# Editing a minibinder against adenylate kinase

The surface this binder covers on bacterial adenylate kinase has two characters. One part is greasy, lined with phenylalanine, methionine, valine and isoleucine, with backbone groups available for hydrogen bonds. The other is crowded with charged side chains of both signs. The binder is a 66-residue protein with three helices.

Target sequence: MILILLGPPGAGKGTQAKLLSTELGIPHISTGDMFRDHKARGTEIGKQVQAIMDGGGLVTDDITNAMVKERLSRPDVAPGFILDGYPRTVVQAEYLDGLLRSLGRSIGRALSYEVAEELVVERISGRRSCPRCGAVYHVSQNPPRRAGYCDRDDAELVQREDDKPENVRKRMQEYGTKTEPLKRYYRDRGELTEVEGVGTPEGILAATKKVLGR

Starting binder: QDFDSEEEFYMMLRFALYEAYKNGNQAHVEAVEELMENFGYEVRGPFGDYTEEEMEAMYNAWKASQ

Computed backbone of the complex, before any changes:
Amino acid sequence: MILILLGPPGAGKGTQAKLLSTELGIPHISTGDMFRDHKARGTEIGKQVQAIMDGGGLVTDDITNAMVKERLSRPDVAPGFILDGYPRTVVQAEYLDGLLRSLGRSIGRALSYEVAEELVVERISGRRSCPRCGAVYHVSQNPPRRAGYCDRDDAELVQREDDKPENVRKRMQEYGTKTEPLKRYYRDRGELTEVEGVGTPEGILAATKKVLGR
Amino acid sequence: QDFDSEEEFYMMLRFALYEAYKNGNQAHVEAVEELMENFGYEVRGPFGDYTEEEMEAMYNAWKASQ
Repeated sequence: MILILLGPPGAGKGTQAKLLSTELGIPHISTGDMFRDHKARGTEIGKQVQAIMDGGGLVTDDITNAMVKERLSRPDVAPGFILDGYPRTVVQAEYLDGLLRSLGRSIGRALSYEVAEELVVERISGRRSCPRCGAVYHVSQNPPRRAGYCDRDDAELVQREDDKPENVRKRMQEYGTKTEPLKRYYRDRGELTEVEGVGTPEGILAATKKVLGR
Repeated sequence: QDFDSEEEFYMMLRFALYEAYKNGNQAHVEAVEELMENFGYEVRGPFGDYTEEEMEAMYNAWKASQ
């Protein structure tokens, strides 16, 4: 079973990827982990990415697609796998489809974790930061001992401008607009399944398994 | 902070972009921007969704941990 995970930051996509990987016994493949693996092995791809980050240089090839192609050539993907963070664009989705076809495979589902805008706004706009020491709190999920004040130095906590509800809503709307072409790509192929990203991690996992027939 | 694996990778790229920006090296800025686009990330300038002050604080904390 080949799964693609979609969802905004804060939707719990990474947590669900790990839970599904364990539950289904298939590898969780993320773009970050692929890069870290290339770096640790000292591959030319890993060296190229590191050199660009450290001092620049030219992006001469499609690095991301090359990493995915190499990763999918490994024997541990034979029973299936979960892609997290790739594809991010329709161009990448088209490349992946062509690559899988060349291997005699196809995706099973693209799972889109849907979270109500108001819930994402609550999660992000509830952050509070200490301007003195940088400690981060959340008014409900990780509150300080004394509301509005840092546990370490008693400084008054601040809400970052970008975390205010109106700015979070704007970023959510922009994310939805940027992601819609990719969701449409999989929807038109009958491959998109939306999963409500509300509840406990275990509850969301159970809902995901149900839509996968597990 | 509590970044997952993908958020950590994104932030690593963003810190590289911010460092290139701070150094005034436009060719380095453009190279990191192109790398981010290759991974399918939206660049949104050297600070992304953060203020310059927020980005600098996060960058300094990250750099100290390296």

Each variant applies several edits to the parent, meaning the best design so far, and is compared with it. Every structure here, and every gain or loss in binding, is computed rather than measured.

## Glu6Asp and Glu34Lys

Modelled with the target, the Glu6Asp and Glu34Lys variant is seemingly a stronger binder. In helix 1, the shorter Asp6 gives up some packing but keeps a salt bridge to target Arg88 and hydrogen bonds to target Thr31, suggesting that a short acid suffices. Lys34, in helix 2, rests on target Val59 as the glutamate did. Both edits carry forward.

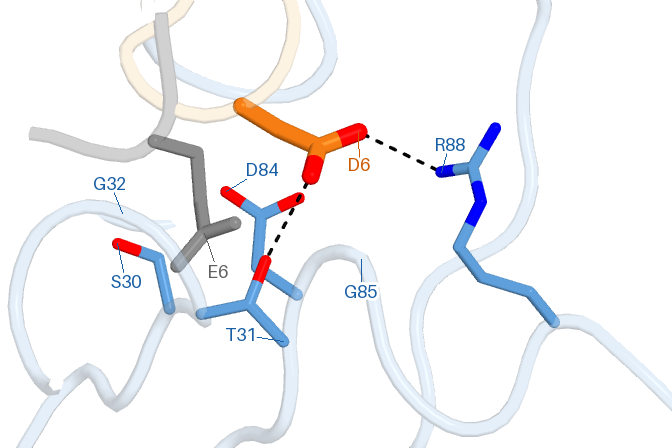
Glu6Asp near target Thr31, Gly85 and Arg88, with the old side chain gray, the new one orange and target residues blue. These views use one predicted model apiece and draw its polar contacts as dashes; a bond that most other predictions lack is treated as absent in the text.

## Ser5Asp, His28Arg and Arg44Tyr

The bottom line on Ser5Asp, His28Arg and Arg44Tyr is poorer predicted binding. Asp5 loses serine's hydrogen bond to target Ser30 and sits near target Asp33, where like charges may repel. Arg28, in helix 2, holds the target backbone at Met53 but no longer at Ile52. Loop residue 44 trades its salt bridge with target Glu174 for packing and a hydrogen bond to target Lys178. The parent stays.

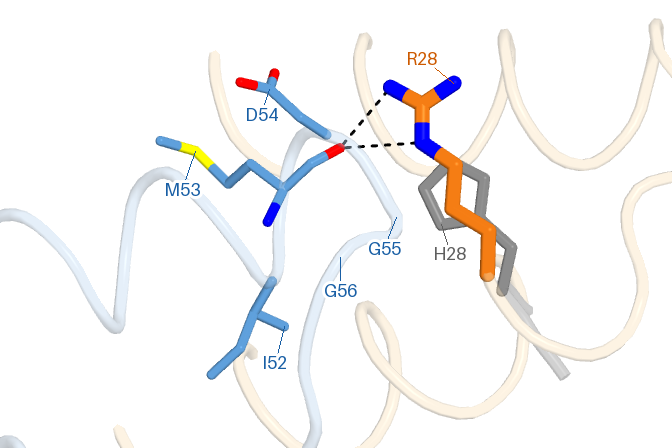
His28Arg beside target Ile52, Met53, Asp54 and Gly55.

## Asp6Ile, Glu42Gln, Arg44Thr and Glu54Lys

What Asp6Ile, Glu42Gln, Arg44Thr and Glu54Lys do to predicted binding is weaken it. Ile6 and Thr44 forfeit the salt bridges to target Arg88 and Glu174. Gln42 hydrogen bonds to target Lys178, and Lys54, in helix 3, pairs with target Asp162 in place of Lys170. These new contacts apparently fail to compensate.

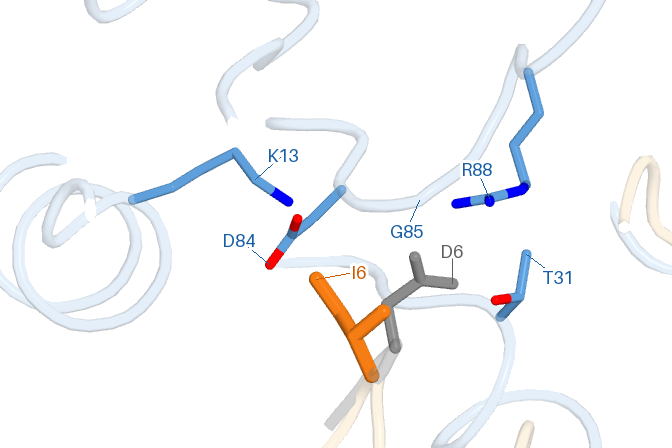
Asp6Ile among target Thr31, Asp84 and Arg88.

## Ala16Val, His28Gln, Ala31Tyr and Phe39Asn

When Ala16Val, His28Gln, Ala31Tyr and Phe39Asn enter the parent, predicted binding declines. In helix 2, Phe39 lay against target Thr64 and Met67, whereas Asn39 hydrogen bonds to the nearby backbone. Val16 moves from target Met53 to Ile52, Gln28 loses histidine's backbone bonds, and Tyr31 spreads over the target loop around Leu58. The whole binder shifts, separating its Asp6 from target Arg88. New hydrogen bonds may be a poor trade for the original fit.

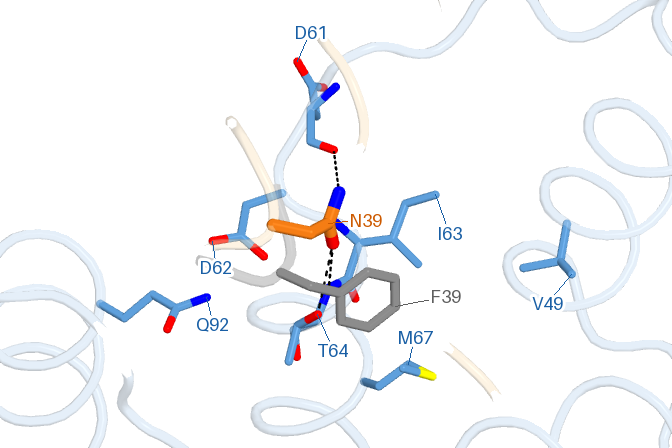
Phe39Asn near target Ile63, Thr64, Met67 and Gln92.

## Ser5Asp, Asn25Asp and Asp49Phe

In the modelled complex, the variant with Ser5Asp, Asn25Asp and Asp49Phe appears to bind more strongly. Phe49 removes a loop acid from beside target Glu174 and lies against target Lys170, Arg171 and Glu174, whose carbon stems plausibly suit a ring. Asp5 again neighbours target Asp33, but this time keeps the bond to target Ser30 and pairs with target Arg36. Position 25 makes no lasting contact either way. All three edits carry forward.

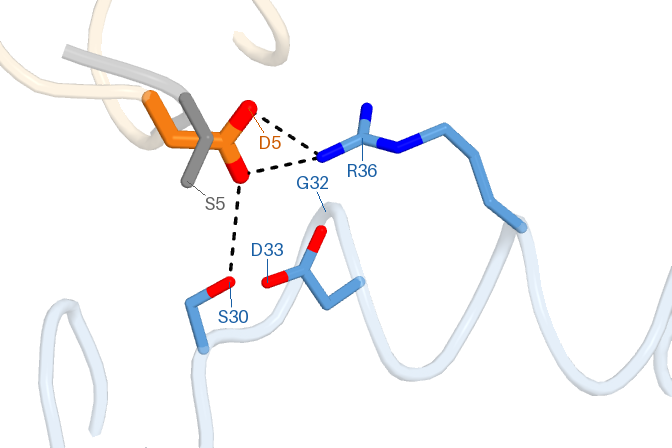
Ser5Asp with target Ser30, Asp33 and Arg36.

## Gln1Glu, Asp5Glu, Phe49Tyr and Glu54Leu

For Gln1Glu, Asp5Glu, Phe49Tyr and Glu54Leu, the computed verdict is poorer binding. The longer Glu5 leaves target Ser30 and Arg36 for Lys18, so reach may matter as well as charge. Tyr49 hydrogen bonds to target Glu174 but comes off Lys170, which also loses its salt bridge to binder position 54. Residue 1 remains peripheral.

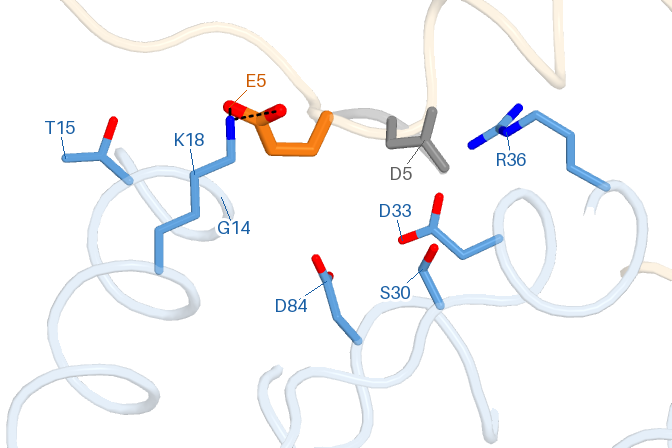
Asp5Glu among target Lys18, Ser30 and Arg36.

## Glu8Arg, Phe9Leu, His28Asn and Glu54Phe

The predicted effect of Glu8Arg, Phe9Leu, His28Asn and Glu54Phe is to weaken binding greatly. The variant cannot be placed reliably, so only the old contacts offer clues. Binder Glu8 and Glu54 paired with target Arg160 and Lys170, Phe9 covered target Gly32 and Phe35, and His28 bonded to the target backbone. Disturbing any of these could contribute.

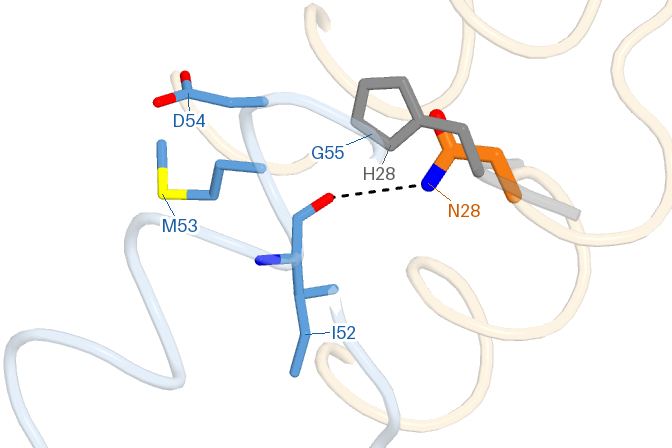
His28Asn with target Ile52, Met53 and Gly55.

## Glu19Arg, Lys34Ala, Arg44Gln and Ala57Arg

With Glu19Arg, Lys34Ala, Arg44Gln and Ala57Arg in the parent, predicted binding improves. Two previously idle positions find acidic partners. Arg19, in helix 1, pairs with target Asp54 and bonds to the backbone of Met53, while Arg57, in helix 3, reaches target Glu161 despite nearby Lys164. These additions may explain the gain. Ala34 still touches target Val59, and Gln44 holds target Glu174 by a hydrogen bond in place of a salt bridge. All four edits carry forward.

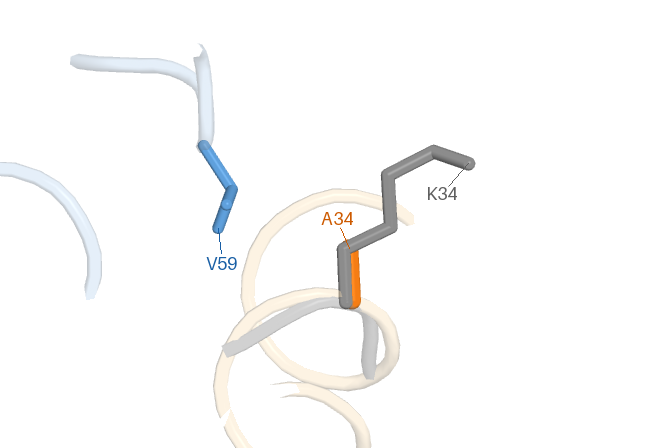
Lys34Ala beside target Val59.

## Asp4Glu, Glu7Lys, Val32Phe and Arg57Gln

As modelled, the Asp4Glu, Glu7Lys, Val32Phe and Arg57Gln variant seems a far weaker binder. No dependable placement emerges. In the parent, Asp4, Glu7 and Arg57 pair with target Lys13, Arg171 and Glu161 respectively, while Val32 only grazes the target. Putting lysine opposite target Arg171 is a plausible culprit, though it is not tested alone.

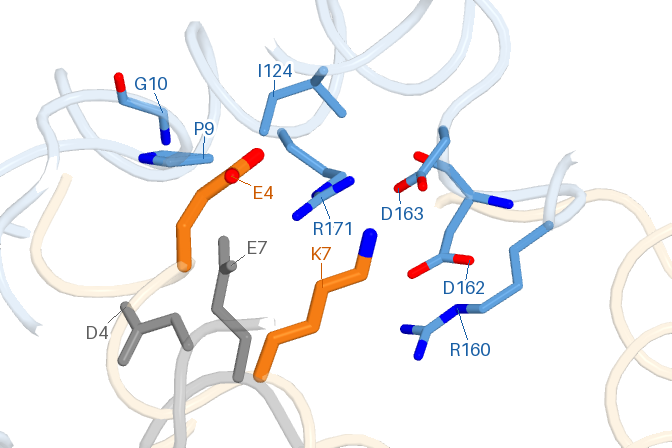
Asp4Glu and Glu7Lys, laid onto the parent's pose, near target Pro9, Arg160 and Arg171.

## Glu7Asp, Phe9Leu and Asn38Gln

The upshot of Glu7Asp, Phe9Leu and Asn38Gln is much poorer predicted binding. Asp7 no longer reaches target Pro9 or Arg171. Leu9 keeps target Phe35 but loses Thr31 and Gly32. Gln38, in helix 2, lacks asparagine's hydrogen bonds to target Thr64. Each edit preserves general chemistry, which suggests that length and shape matter here.

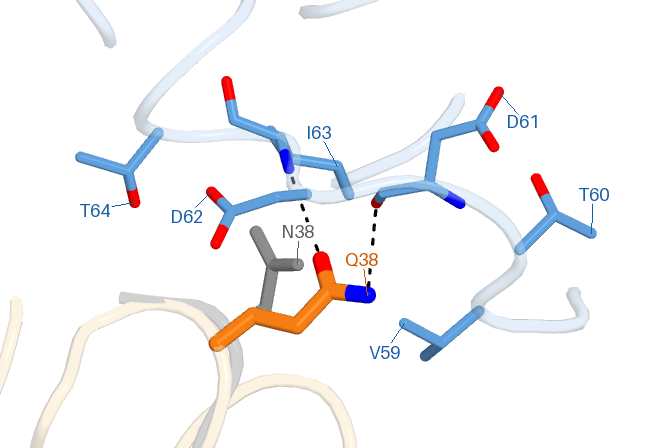
Asn38Gln near target Asp61, Ile63 and Thr64.

## Phe3Glu, Asp6Leu, Gly40Phe and Arg57His

What Phe3Glu, Asp6Leu, Gly40Phe and Arg57His do to computed binding is weaken it sharply. Glu3 pairs with target Lys13, abandoning the ring's seat on target Arg127, Ser129, Val136 and Arg160. Leu6 and His57 lose the salt bridges to target Arg88 and Glu161. Phe40 adds packing around target Thr89, but the binder shifts, and the lost contacts probably outweigh it.

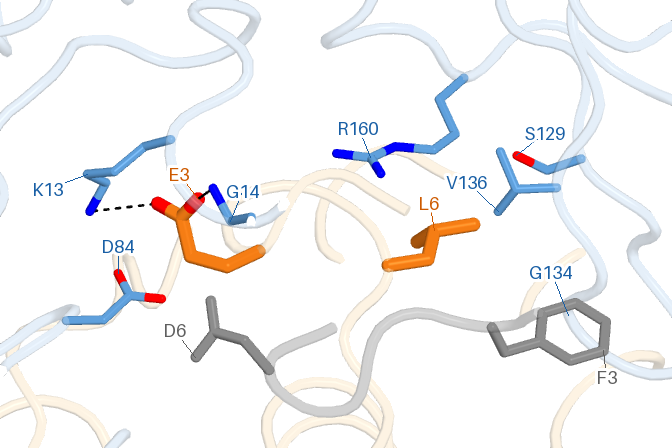
Phe3Glu and Asp6Leu near target Lys13, Asp84 and Val136, with the old binder laid onto the new pose.

## Asp5Tyr, Arg19Glu and Met58Tyr

When Asp5Tyr, Arg19Glu and Met58Tyr are introduced, predicted binding falls steeply. Tyr5 turns from target Ser30 and Arg36 toward the target's Lys18 and His28. Glu19 lets go of target Met53 and Asp54, as one might expect of an acid facing an acid. In helix 3, residue 58 exchanges target Glu161 and Asp162 for Arg160.

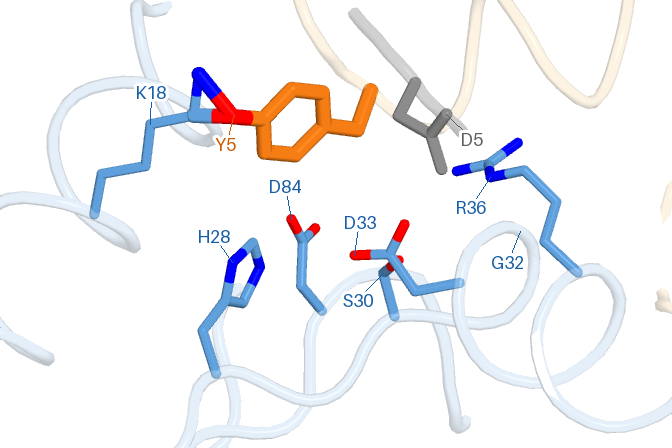
Asp5Tyr among target Lys18, His28, Ser30 and Arg36.

## Asp2Ser, Glu7Leu and Leu35Met

The Asp2Ser, Glu7Leu and Leu35Met variant looks a much weaker binder in the model. Ser2 loses a backbone hydrogen bond to target Arg127. Leu7 touches target Arg171 but cannot form glutamate's salt bridge. Met35 meets target Val49, Ile52 and Val59 just as leucine did, so the lost polar contacts are the more visible suspects.

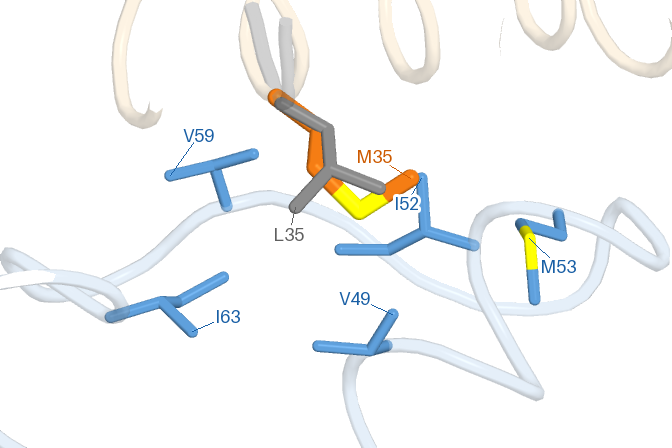
Leu35Met against target Val49, Ile52 and Val59.

## Phe9Trp, Leu35Ile and Phe39Met

The bottom line on Phe9Trp, Leu35Ile and Phe39Met is far poorer computed binding. Trp9 leaves target Thr31 and Gly32 for Val49 and Met53. Ile35 gains target Ile63 but loses Val49 and Val59, and Met39 gives up the ring's packing against target Thr31, Thr64 and Met67. All three remain hydrophobic, so this patch seems to select for shape too.

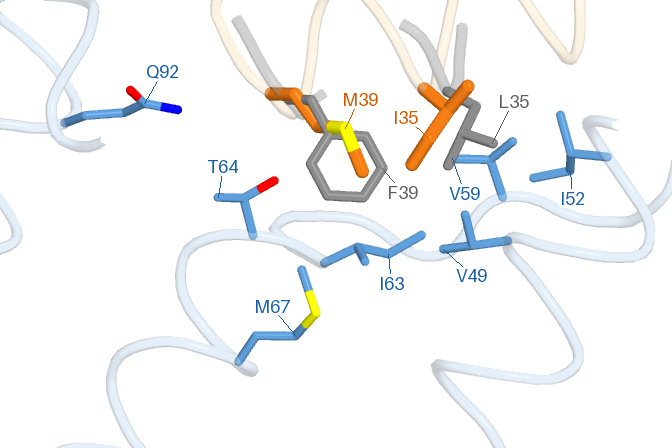
Phe39Met and Leu35Ile near target Val49, Ile52, Thr64 and Met67.

## Arg19Met, Asn38Gly, Tyr41Arg and Glu42Gln

Together, Arg19Met, Asn38Gly, Tyr41Arg and Glu42Gln are predicted to weaken binding greatly. Met19 and Gln42 drop salt bridges to target Asp54 and Lys178. Gly38 retains its own backbone bonds but has no side chain to engage target Ile63 and Thr64. Arg41 puts a positive charge against target Arg88, probably a less comfortable neighbour than the neutral tyrosine.

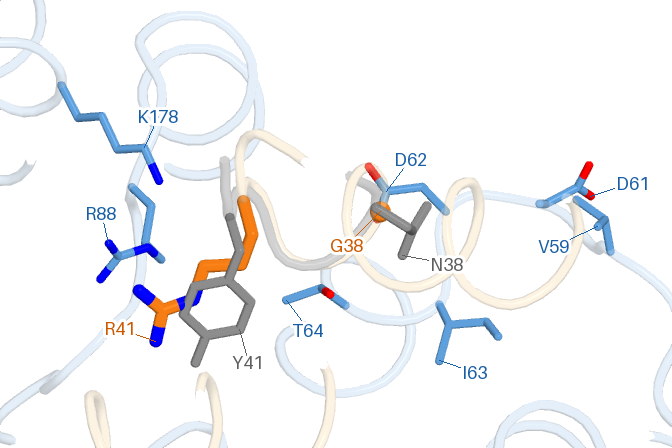
Asn38Gly and Tyr41Arg with target Ile63, Thr64 and Arg88.

## Gln44Arg and Phe49Asp

When Gln44Arg and Phe49Asp restore two starting residues, predicted binding declines. Arg44 regains its salt bridge to target Glu174, but Asp49 brings a like charge to that same glutamate and loses the packing on target Arg171. This fits the idea that Phe49 is useful, although neither reversal is isolated.

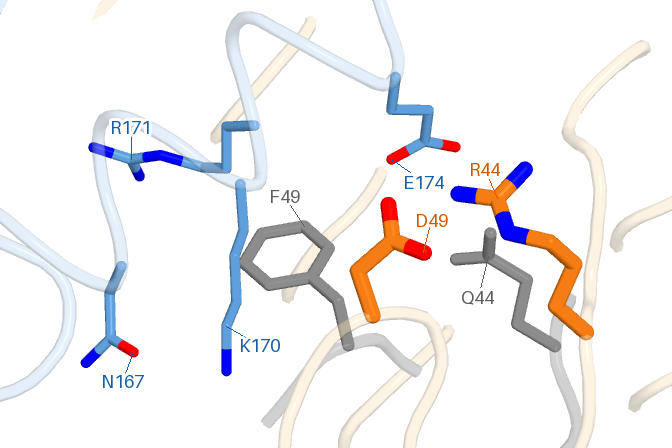
Phe49Asp and Gln44Arg near target Lys170, Arg171 and Glu174.

## Phe9Ala, Ala31Lys, Ala34Phe and Glu54Leu

Modelled on the target, the Phe9Ala, Ala31Lys, Ala34Phe and Glu54Leu variant is seemingly a far weaker binder. Ala9 merely brushes target Gly32, vacating the ring's place on Thr31 and Phe35. Lys31 bonds to the backbone of target Gly57, Phe34 adds contact with target Asp61, and Leu54 stays on target Glu161. These additions apparently cannot make up for the missing ring and the contacts lost by binder Phe3 and Asp5.

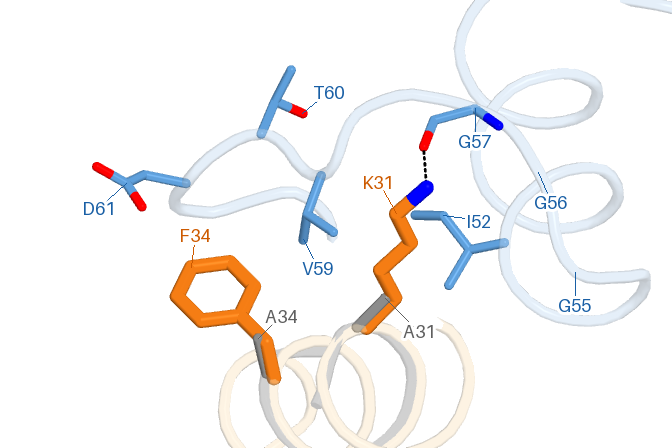
Ala31Lys and Ala34Phe beside target Gly57, Val59 and Asp61.

## Asp2Thr, Glu8Ala, Arg19Ile and His28Tyr

For Asp2Thr, Glu8Ala, Arg19Ile and His28Tyr, the prediction is much poorer binding. Tyr28 keeps the backbone bond to target Met53 but loses those to Ile52 and Gly55, perhaps because histidine's compact ring fits better. Ala8 and Ile19 surrender salt bridges to target Arg160 and Asp54, and residue 2 swaps its bond to target Arg127 for contact with Val136.

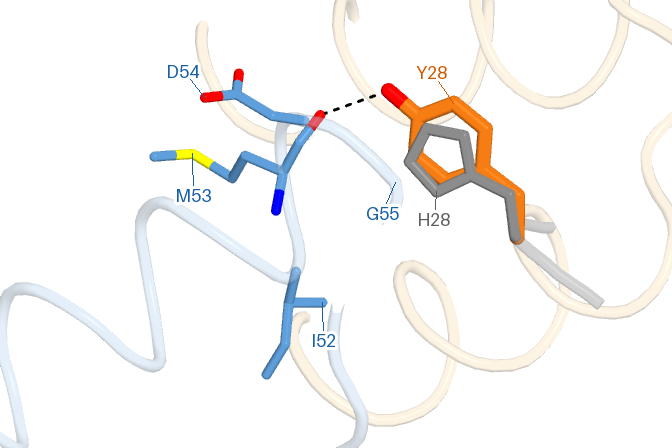
His28Tyr beside target Ile52, Met53, Asp54 and Gly55.

## The resulting design

The best design is the variant that introduces Glu19Arg, Lys34Ala, Arg44Gln and Ala57Arg, and its predicted binding is far better than the starting binder's. Relative to the start, it carries Ser5Asp, Glu6Asp, Glu19Arg, Asn25Asp, Glu34Ala, Arg44Gln, Asp49Phe and Ala57Arg.

Final binder: QDFDDDEEFYMMLRFALYRAYKNGDQAHVEAVEALMENFGYEVQGPFGFYTEEEMERMYNAWKASQ

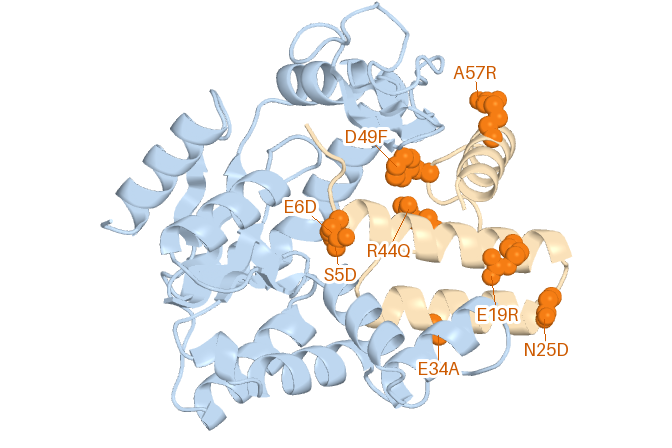
The whole final complex, with the target pale blue, the binder pale orange and side chains that differ from the start as orange spheres.

## What this target wants from a binder

Because the edits come in groups, the preference at each position is an inference. On the greasy patch, the predictions favor binder Phe9, Leu35 and Phe39, alongside Met12, Leu13 and Ala16, which cover target Met53. Binder His28 and Asn38 supply compact polar side chains that reach the target's backbone.

On the charged surface, the predictions favor acids of the appropriate length: binder Asp5, Asp6, Glu7 and Glu8 face target Arg36, Arg88, Arg171 and Arg160 respectively. They also favor arginines at binder positions 19 and 57, opposite target Asp54 and Glu161, and phenylalanines at 3 and 49, lying against long charged side chains. Alanine suffices at binder position 34, and glutamine at 44.

The predictions disfavor removing the helix 1 salt bridges, reshaping the central hydrophobic side chains, and adding peripheral contacts at the cost of central ones. Even swaps that look conservative, such as glutamate to aspartate or leucine to isoleucine, can lose a partner in the modelled interface.